# Mutating a nanobody against an OsmC family protein

The site poses a problem of mixed chemistry: helices lined with nonpolar and aromatic side chains lie beside positively charged groups. A binder must cover the former without stranding the latter away from water or a polar partner. The target is an OsmC family protein from Acinetobacter baumannii, and the binder is a nanobody. All structures and outcomes here are computed, so each verdict reflects a prediction and not a measured affinity.

Target sequence: MVNTAQAQSTSTPYRVTLTDPSGHQWFADEPTDKGGQDTAPNPVQLLLSALGACTTITLEMYANHKGIKIEHVQVDLALNPNGDPEAGQNNIERKITLKGEFTEDQHKRLLCTRQISQNPYPIRVLPS

Starting nanobody: EVQLVESGGGLVQAGGSLRLSCVASGISIEHEVLAWYRQPPGNERDWVATIEFLLTNYADSVKGRFTVSRDNAKNTLYLQMNSLEPEDTATYYCWDWMYEIWGQGTLVTVSS

Folding the sequences together gives this model.
Amino acid sequence: MVNTAQAQSTSTPYRVTLTDPSGHQWFADEPTDKGGQDTAPNPVQLLLSALGACTTITLEMYANHKGIKIEHVQVDLALNPNGDPEAGQNNIERKITLKGEFTEDQHKRLLCTRQISQNPYPIRVLPS
Amino acid sequence: EVQLVESGGGLVQAGGSLRLSCVASGISIEHEVLAWYRQPPGNERDWVATIEFLLTNYADSVKGRFTVSRDNAKNTLYLQMNSLEPEDTATYYCWDWMYEIWGQGTLVTVSS
Repeated sequence: MVNTAQAQSTSTPYRVTLTDPSGHQWFADEPTDKGGQDTAPNPVQLLLSALGACTTITLEMYANHKGIKIEHVQVDLALNPNGDPEAGQNNIERKITLKGEFTEDQHKRLLCTRQISQNPYPIRVLPS
Repeated sequence: EVQLVESGGGLVQAGGSLRLSCVASGISIEHEVLAWYRQPPGNERDWVATIEFLLTNYADSVKGRFTVSRDNAKNTLYLQMNSLEPEDTATYYCWDWMYEIWGQGTLVTVSS
């Protein structure tokens, strides 16, 4: 199945309806100091949330595969928290907080996943 | 059965380029956490690069010279290696995080 999504403007400036082929609906907006109504996340927050969701689900799939009980997964994300990068580059920091019963080896393996979150995320926005 | 098969290694002069391939079977790589590692002669296996979702991550020693990517239609992970140096000489392995599966490795030799 090909992953697709649709974004449509609404009668409210900067408020955007987002849908997928299964009929799920969500929204984007902008904060009021940018001319929006702050009724939904801005586009950057949606991007960060997608990575956060992927991280959370991947950890849950790993735990299920290994028979590990995870009580809680929290993923905190920030874009360029240490300042502006070079043009065409972005840094996404990802902090993962896990609660559950883990062996030292299991915890180390989850730390390897955390290493992925610390490097620059090169968003090469070329003609889409 | 999940398998990873690397190819594309060989002998190359310093400053040259190579592209390694890792063909997966038994899984779709589109949503997998995949990585490249390398083992220099007589040394431990070192992390090189990882791809997860749309995010890529690189060891400092290869940043700016190596690029990881995937082709979902061919179910293949790539490592493009540019500006190769003799210290890049190693057996290169691809690795799947979920299944903890390694490929057999492909040897890269960079001559001065």

Numbering is sequential along each chain, without an antibody scheme. Mutated residues always belong to the binder, and the partners they contact belong to the target. Each step modifies the parent, the best design so far, which is replaced only when a variant ranks higher.

## 1. Positions 53, 58, 95 and 98

The variant has aspartate in place of Phe53, histidine in place of Tyr58, alanine in place of Trp95 and asparagine in place of Met98. Phe53 packs against target Ala50, Leu51 and Cys54, and Met98 against Met61 and Tyr62. Tyr58 and Trp95 only graze Asn119 and Arg109, respectively.

It is predicted to bind worse, and its placement is uncertain. Polar groups probably suit the two nonpolar patches poorly.

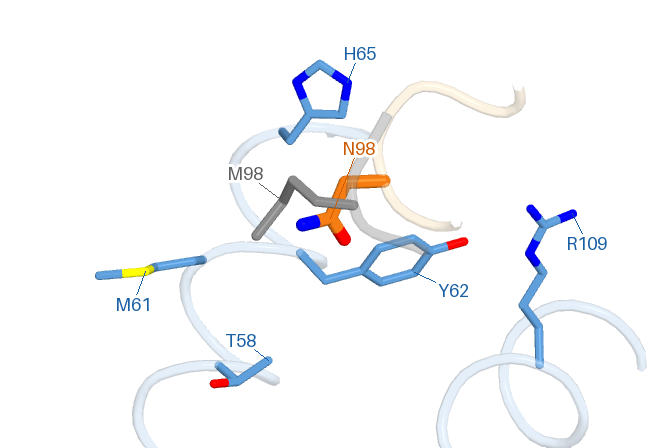
Asparagine in place of Met98 near Met61 and Tyr62, with the old side chain gray, the new one orange and target residues blue. Throughout, dashed lines are the polar contacts of just the one model drawn; only those that persist from model to model count as bonds in the text.

## 2. Positions 53, 54, 98 and 100

This step puts tyrosine in place of Phe53, tryptophan in place of Leu54, valine in place of Met98 and tryptophan in place of Glu100. Leu54 has no stable partner, whereas Glu100 forms salt bridges with target Lys66 and Arg109.

The design ranks lower and yields no reliable pose. Losing the charge pairing is one plausible cause.

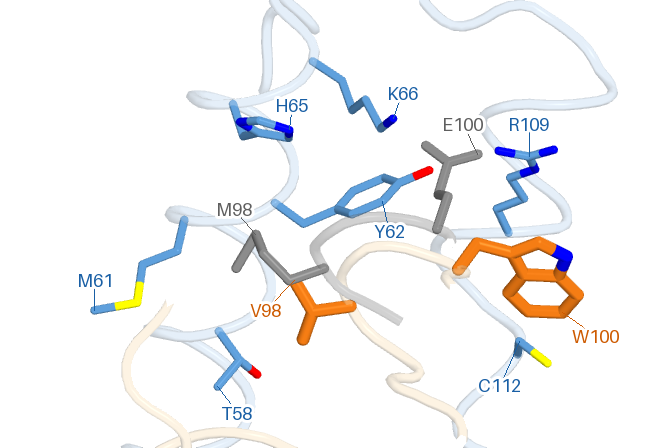
Valine in place of Met98 and tryptophan in place of Glu100, near Tyr62, Lys66 and Arg109.

## 3. Positions 52 and 98

Aspartate stands in place of Glu52, the salt-bridge partner of target Arg94, and valine in place of Met98, which lies against Met61 and Tyr62.

The pair is predicted to be harmless, with no clear gain, and is not kept. Asp52 still reaches Arg94 and Val98 still covers Met61, so the shorter side chains apparently preserve enough contact.

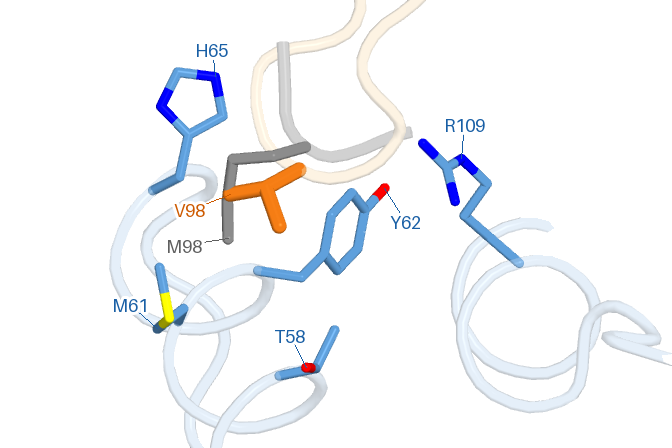
Valine in place of Met98, beside Met61 and Tyr62.

## 4. Positions 32, 33, 56 and 98

The mutations are leucine in place of Glu32, proline in place of Val33, methionine in place of Thr56 and valine in place of Met98. Glu32 has no lasting contact, Val33 brushes target Thr58, Thr56 brushes Asn119 and Pro122, and Met98 covers Met61 and Tyr62.

This design is predicted to bind better and becomes the parent. Leu32 packs against Met61 and Pro33 against Thr58, while Val98 keeps both partners and Met56 has none. Broader nonpolar coverage of the helix, perhaps with a stiffer CDR1 loop, may explain the gain.

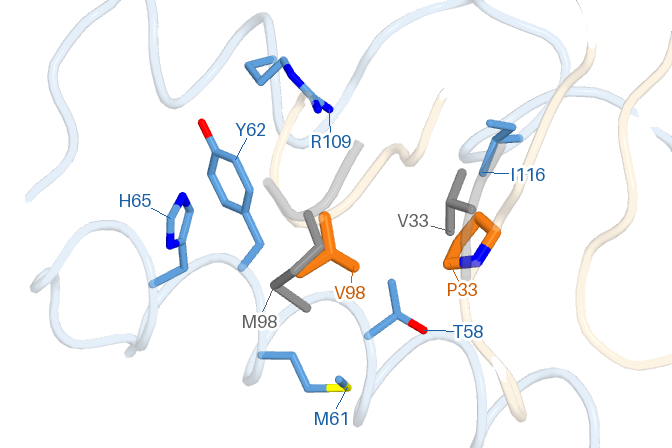
Valine in place of Met98 and proline in place of Val33, near Thr58, Met61 and Tyr62.

## 5. Positions 30, 52, 97 and 100

Here leucine appears in place of Glu30, threonine in place of Glu52, tyrosine in place of Trp97 and arginine in place of Glu100. Glu30 hydrogen-bonds to target Asn3, and the other glutamates pair with Arg94, Lys66 and Arg109. Trp97 lies against Thr58, Leu59, Tyr62 and Arg109.

The set is expected to reduce affinity sharply, and no dependable pose emerges. All the salt-bridging acids are gone, and Arg100 would probably repel its positive neighbors.

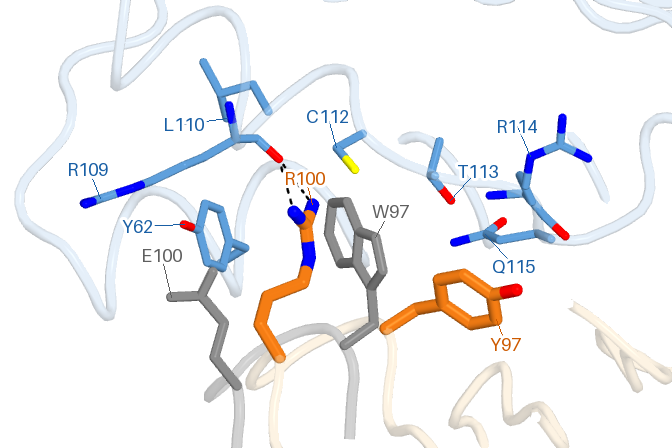
Tyrosine in place of Trp97 and arginine in place of Glu100, near Tyr62 and Arg109.

## 6. Positions 53, 55, 57 and 98

The binder receives tyrosine in place of Phe53, tryptophan in place of Leu55, leucine in place of Asn57 and leucine in place of Val98. Phe53 and Leu55 share target Leu51, with Leu55 also reaching Tyr121 and Ile123. Asn57 skims Gln115 and Pro120, and Val98 covers Met61 and Tyr62.

These mutations are expected to hurt. Crowding around Leu51 is possible, but the pose is too uncertain to tell.

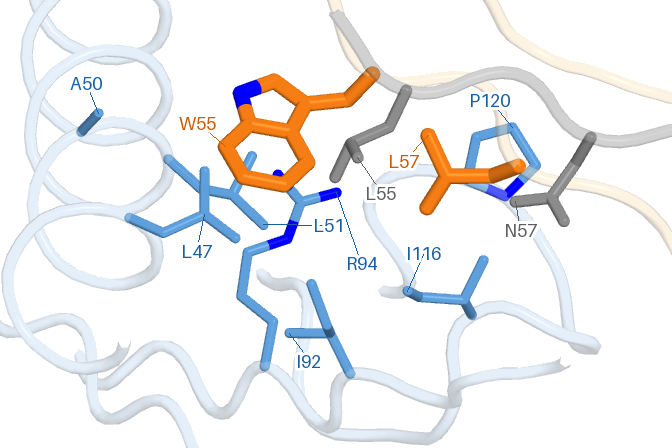
Tryptophan in place of Leu55 and leucine in place of Asn57, near Leu51, Ile92 and Ile116.

## 7. Positions 33, 52, 56 and 98

This variant carries valine in place of Pro33, aspartate in place of Glu52, threonine in place of Met56 and isoleucine in place of Val98. Pro33 rests on target Thr58, Glu52 pairs with Arg94, Met56 lacks a partner, and Val98 meets Met61 and Tyr62.

It ranks far lower, without a trustworthy pose. Since Asp52 is tolerated in step 3, suspicion falls on the other mutations or the combination.

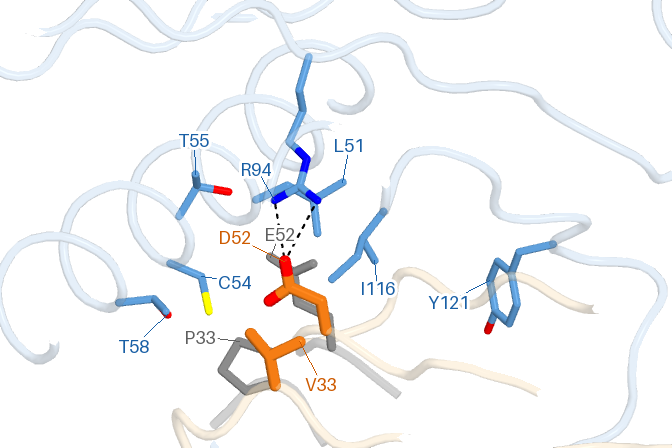
Aspartate in place of Glu52 and valine in place of Pro33, near Thr58 and Arg94.

## 8. Positions 30 and 100

Aspartate is used in place of both Glu30, which hydrogen-bonds to target Asn3, and Glu100, which pairs with Lys66 and Arg109.

The change is expected to enhance affinity, and this design becomes the parent. Asp30 keeps its hydrogen bond, but Asp100 bridges only to Lys66, and binder Trp97 loses Thr58. The contacts do not explain the gain.

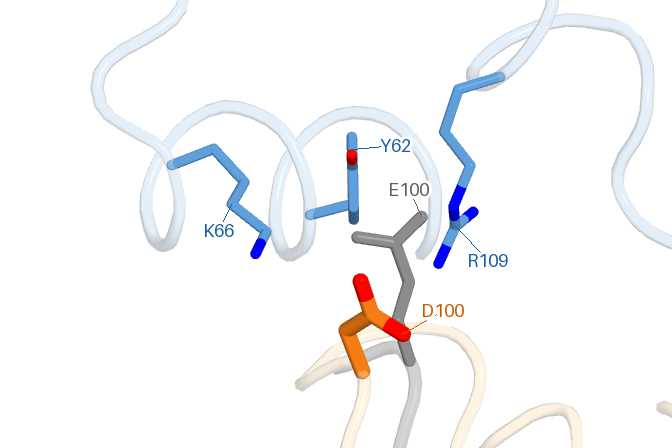
Aspartate in place of Glu100, near Tyr62, Lys66 and Arg109.

## 9. Positions 30, 33, 55 and 98

The step introduces threonine in place of Asp30, valine in place of Pro33, and isoleucine in place of both Leu55 and Val98. Asp30 bonds to target Asn3, Pro33 touches Thr58, Leu55 touches Leu51 and Ile123, and Val98 spans Thr58, Met61 and Tyr62.

The result is predicted to bind worse. Thr30 and Val33 make only glancing contacts, Ile55 trades Ile123 for Ile116, and Ile98 loses Tyr62. Several small losses of fit may add up.

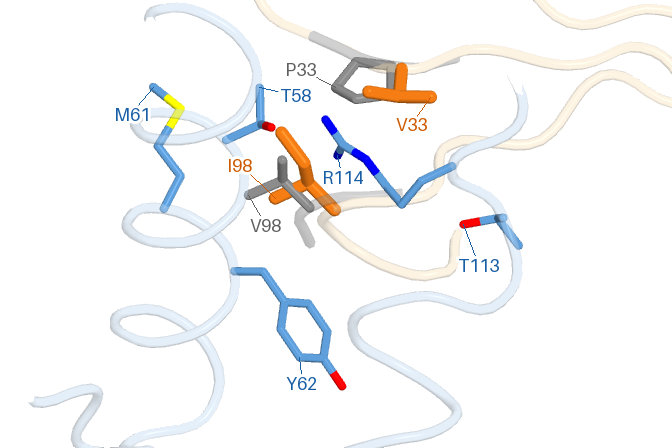
Isoleucine in place of Val98 and valine in place of Pro33, near Thr58, Met61 and Tyr62.

## 10. Positions 30, 56, 57 and 97

Valine goes in place of Asp30, isoleucine in place of Met56, glutamine in place of Asn57 and lysine in place of Trp97. Asp30 bonds to target Asn3, while Met56 and Asn57 touch little. Trp97 packs against Leu59, Tyr62 and Arg109.

The combination is predicted to be very harmful, leaving the pose unresolved. Lysine probably fails to replace the broad ring and brings like charge toward Arg109.

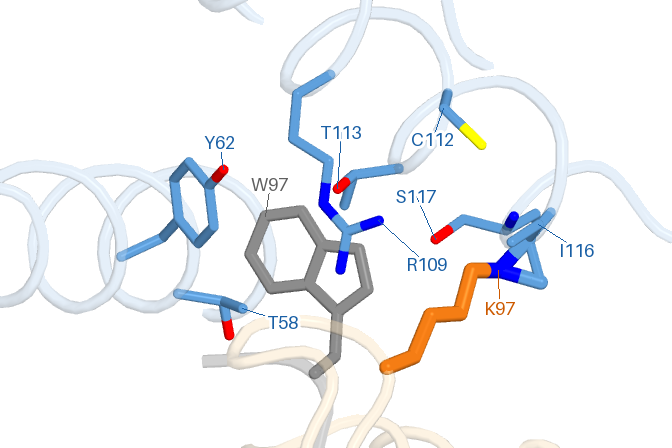
Lysine in place of Trp97, near Tyr62, Arg109 and Cys112.

## 11. Positions 30, 33, 55 and 98

This design has asparagine in place of both Asp30 and Pro33, isoleucine in place of Leu55 and tryptophan in place of Val98. The old residues contact target Asn3, Thr58, the Leu51 patch and the Thr58–Tyr62 stretch, respectively.

It ranks lower. The binder shifts, Asn30 loses Asn3, Asn33 only grazes Thr58, and Ile55 reaches Ile116. Trp98 extends to His65, which binder Tyr99 no longer packs against, suggesting that the large ring displaces its neighbor.

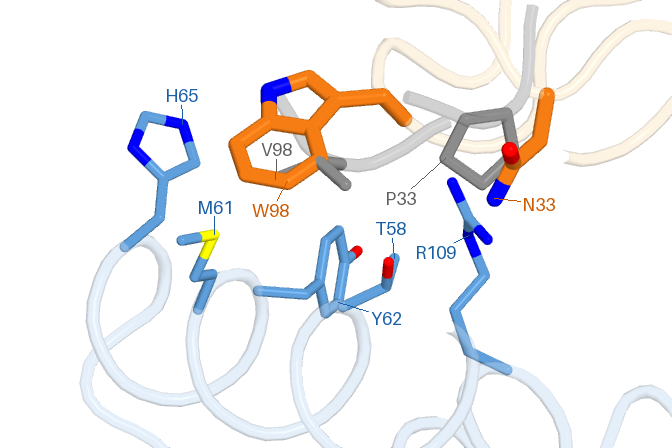
Tryptophan in place of Val98 and asparagine in place of Pro33, near Thr58, Met61 and His65.

## 12. Positions 98 and 99

The mutations are tyrosine in place of Val98, which spans target Thr58, Met61 and Tyr62, and threonine in place of Tyr99, which packs against His65 and bonds to it through the backbone.

The pair is expected to hurt. Tyr98 takes over His65 and gains a backbone hydrogen bond to Arg109 but loses Thr58. Thr99 merely brushes Arg109, and binder Asp30 releases Asn3. Moving the ring one position apparently fails to reproduce the original fit.

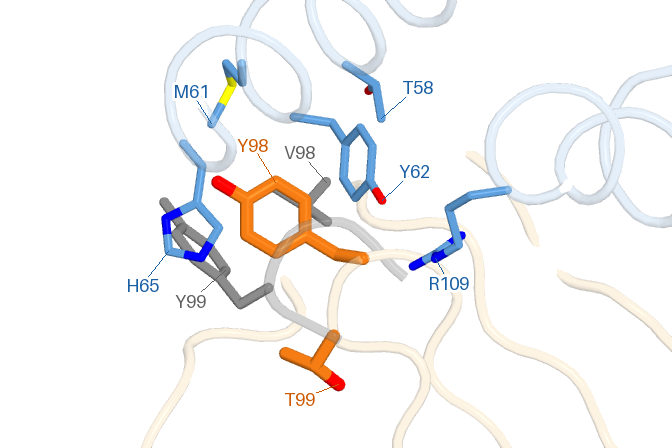
Tyrosine in place of Val98 and threonine in place of Tyr99, near Met61, Tyr62 and His65.

## 13. Positions 30, 57, 97 and 98

This step places glycine in place of Asp30, glutamate in place of Asn57, phenylalanine in place of Trp97 and methionine in place of Val98. Asp30 bonds to target Asn3, Asn57 skims Tyr121 and Pro122, and Trp97 and Val98 cover the helix from Thr58 to Tyr62.

The variant is predicted to bind much worse. In a shifted pose, Gly30 loses Asn3, Glu57 meets Ile116 and Met98 loses Thr58. Phe97 gains Thr58 and Cys112 but misses Leu59, so the smaller ring may fill this site less well.

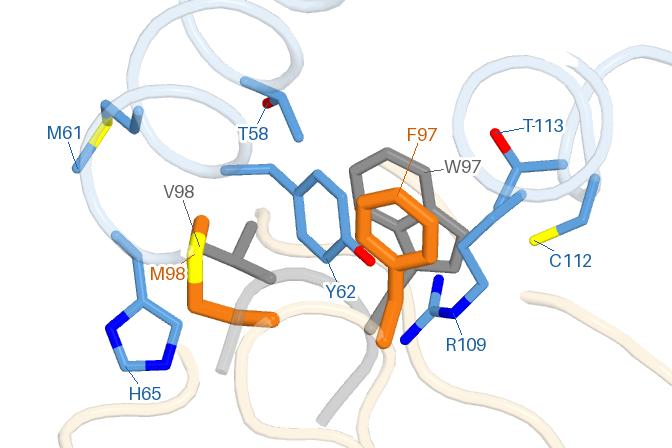
Phenylalanine in place of Trp97 and methionine in place of Val98, near Thr58, Tyr62 and Arg109.

## 14. Positions 53 and 54

Tryptophan stands in place of Phe53, which covers target Ala50, Leu51 and Cys54, and arginine in place of Leu54, which has no stable partner.

The mutations are expected to reduce affinity. The binder shifts, Trp53 contacts Leu47 and Ala50 but leaves Leu51 and Cys54, and Arg54 finds no partner. The lost packing could stem from either mutation.

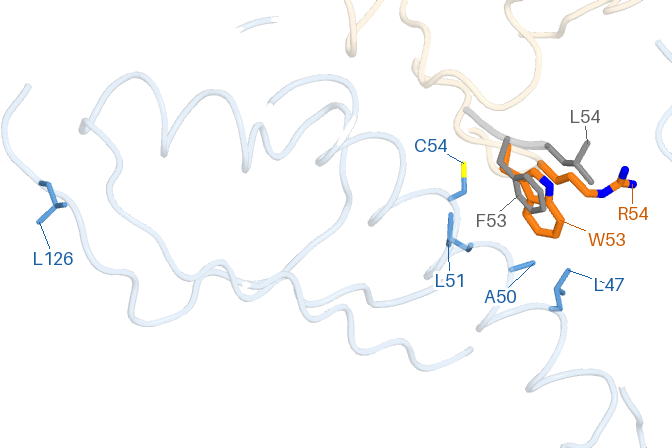
Tryptophan in place of Phe53 and arginine in place of Leu54, near Leu47, Ala50 and Leu51.

## 15. Positions 31, 52, 53 and 57

The variant has phenylalanine in place of His31, aspartate in place of Glu52, tryptophan in place of Phe53 and glutamate in place of Asn57. His31 lightly touches target Asn3, Cys54 and Thr58, and Asn57 skims Tyr121 and Pro122. Glu52 pairs with Arg94, and Phe53 covers Ala50, Leu51 and Cys54.

The set is predicted to be helpful and becomes the parent. In a shifted pose, Phe31 packs against Cys54, Ile57, Thr58 and Met61, and Asp52 bridges both Arg94 and Arg114. Trp53 retains the old partners, and Glu57 meets Ile116. Binder Pro33, Trp47 and Leu54 gain Arg114, Thr113 and Leu51, respectively. The wider packing and added salt bridge probably outweigh the loss of the Asn3 bond and of Trp97 packing against Arg109.

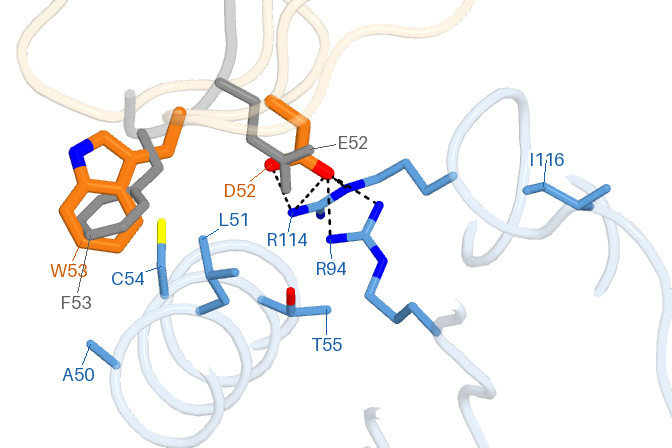
Tryptophan in place of Phe53 and aspartate in place of Glu52, near Leu51, Arg94 and Arg114.

## 16. Positions 50 and 100

Isoleucine appears in place of Thr50, which grazes target Thr113, and histidine in place of Asp100, which now pairs with both Lys66 and Arg109.

This design ranks far lower. His100 only packs against Tyr62, Ile50 has no partner, and binder Trp47, Leu54 and Leu55 each lose a contact. The missing negative charge is a likely contributor.

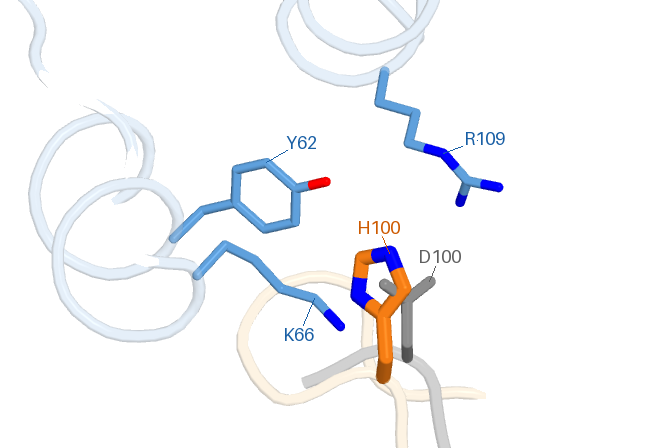
Histidine in place of Asp100, near Tyr62, Lys66 and Arg109.

## 17. Positions 95 and 99

The step puts tyrosine in place of Trp95, which lies against target Arg109, and phenylalanine in place of Tyr99, which lies against His65.

Though conservative, the pair is expected to hurt greatly. Tyr95 hydrogen-bonds to Arg109 and Phe99 keeps His65, so local contacts hardly explain the drop. The binder does shift, restoring the contacts lost in step 15 but surrendering those gained by its Pro33, Trp47 and Leu54, which may matter more.

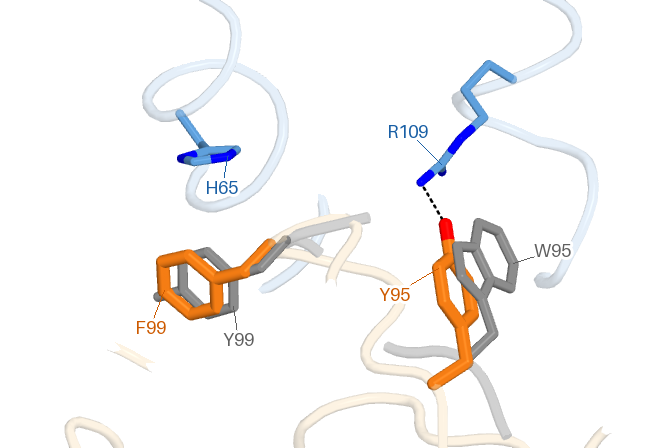
Phenylalanine in place of Tyr99 and tyrosine in place of Trp95, near His65 and Arg109.

## 18. Positions 32, 50, 52 and 54

The mutations are glycine in place of Leu32, serine in place of Thr50, tyrosine in place of Asp52 and isoleucine in place of Leu54. Leu32 brushes target Thr58 and Met61, Thr50 brushes Thr113, Asp52 bridges Arg94 and Arg114, and Leu54 rests on Leu51.

The design is predicted to bind far worse. The pose shifts, and Gly32, Ser50 and Ile54 touch little or nothing. Tyr52 packs widely and hydrogen-bonds to Cys54, Thr55 and Thr58, but this apparently cannot offset the lost salt bridges and packing elsewhere.

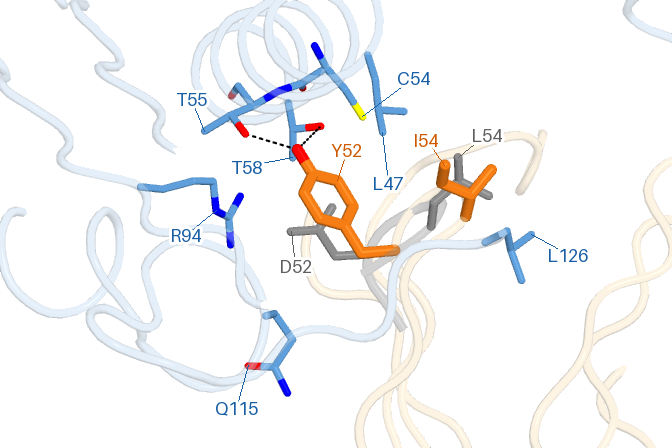
Tyrosine in place of Asp52 and isoleucine in place of Leu54, near Cys54, Thr55, Thr58 and Arg94.

## 19. Positions 30, 33, 97 and 98

This variant carries asparagine in place of both Asp30 and Pro33, leucine in place of Trp97 and lysine in place of Val98. Asp30 grazes target Asn3, Pro33 meets Thr58 and Arg114, and Val98 spans Thr58, Met61 and Tyr62. Trp97 packs against Leu59, Tyr62, Leu110 and Arg114 and hydrogen-bonds to Arg109 and the Cys112 backbone.

It ranks far lower and has no credible pose. Leucine lacks the indole's breadth and hydrogen-bond donor, and lysine probably suits the Met61 patch poorly.

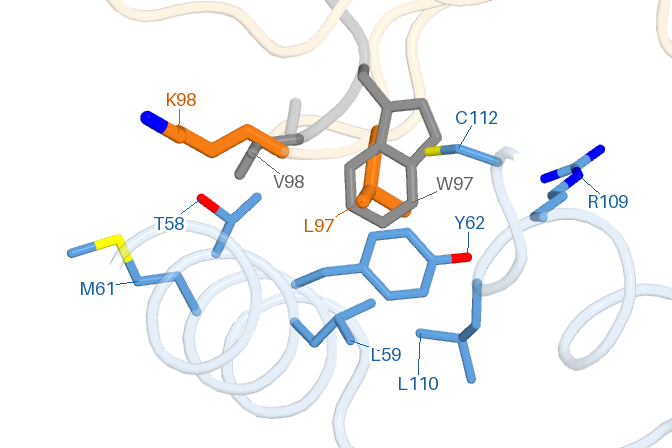
Leucine in place of Trp97 and lysine in place of Val98, near Leu59, Met61, Tyr62 and Leu110.

## What the target wants from a binder

The best design comes from step 15 and retains the mutations of steps 4 and 8. It is predicted to bind far better than the starting nanobody, with moderate confidence in the modelled interface.

Final nanobody: EVQLVESGGGLVQAGGSLRLSCVASGISIDFLPLAWYRQPPGNERDWVATIDWLLMEYADSVKGRFTVSRDNAKNTLYLQMNSLEPEDTATYYCWDWVYDIWGQGTLVTVSS

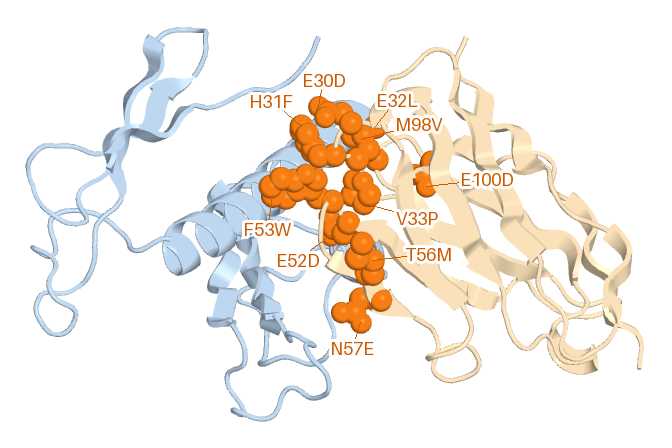
The final complex, with the target pale blue, the binder pale orange and side chains that differ from the start as orange spheres.

The predictions favor nonpolar coverage of the target helix from Ala50 to Tyr62. Binder Trp53, Leu54 and Leu55 gather around Leu51, Phe31 covers the middle, and compact Pro33 and Val98 fit around Thr58. Trp97 appears central, as every variant replacing it ranks far lower, and Trp95 and Tyr99 lay aromatic rings against target Arg109 and His65.

They also favor acids at binder position 52, facing target Arg94 and Arg114, and at position 100, facing Lys66 and Arg109. Aspartate serves at both in the best design.

Designs fare worse when they remove those acids, replace Pro33 or Trp97, or put large rings or polar groups at position 98. Added hydrogen bonds do not rescue variants that give up packing or salt bridges. Because mutations come in groups, these preferences are inferences and can depend on context, as Trp53 shows in steps 14 and 15.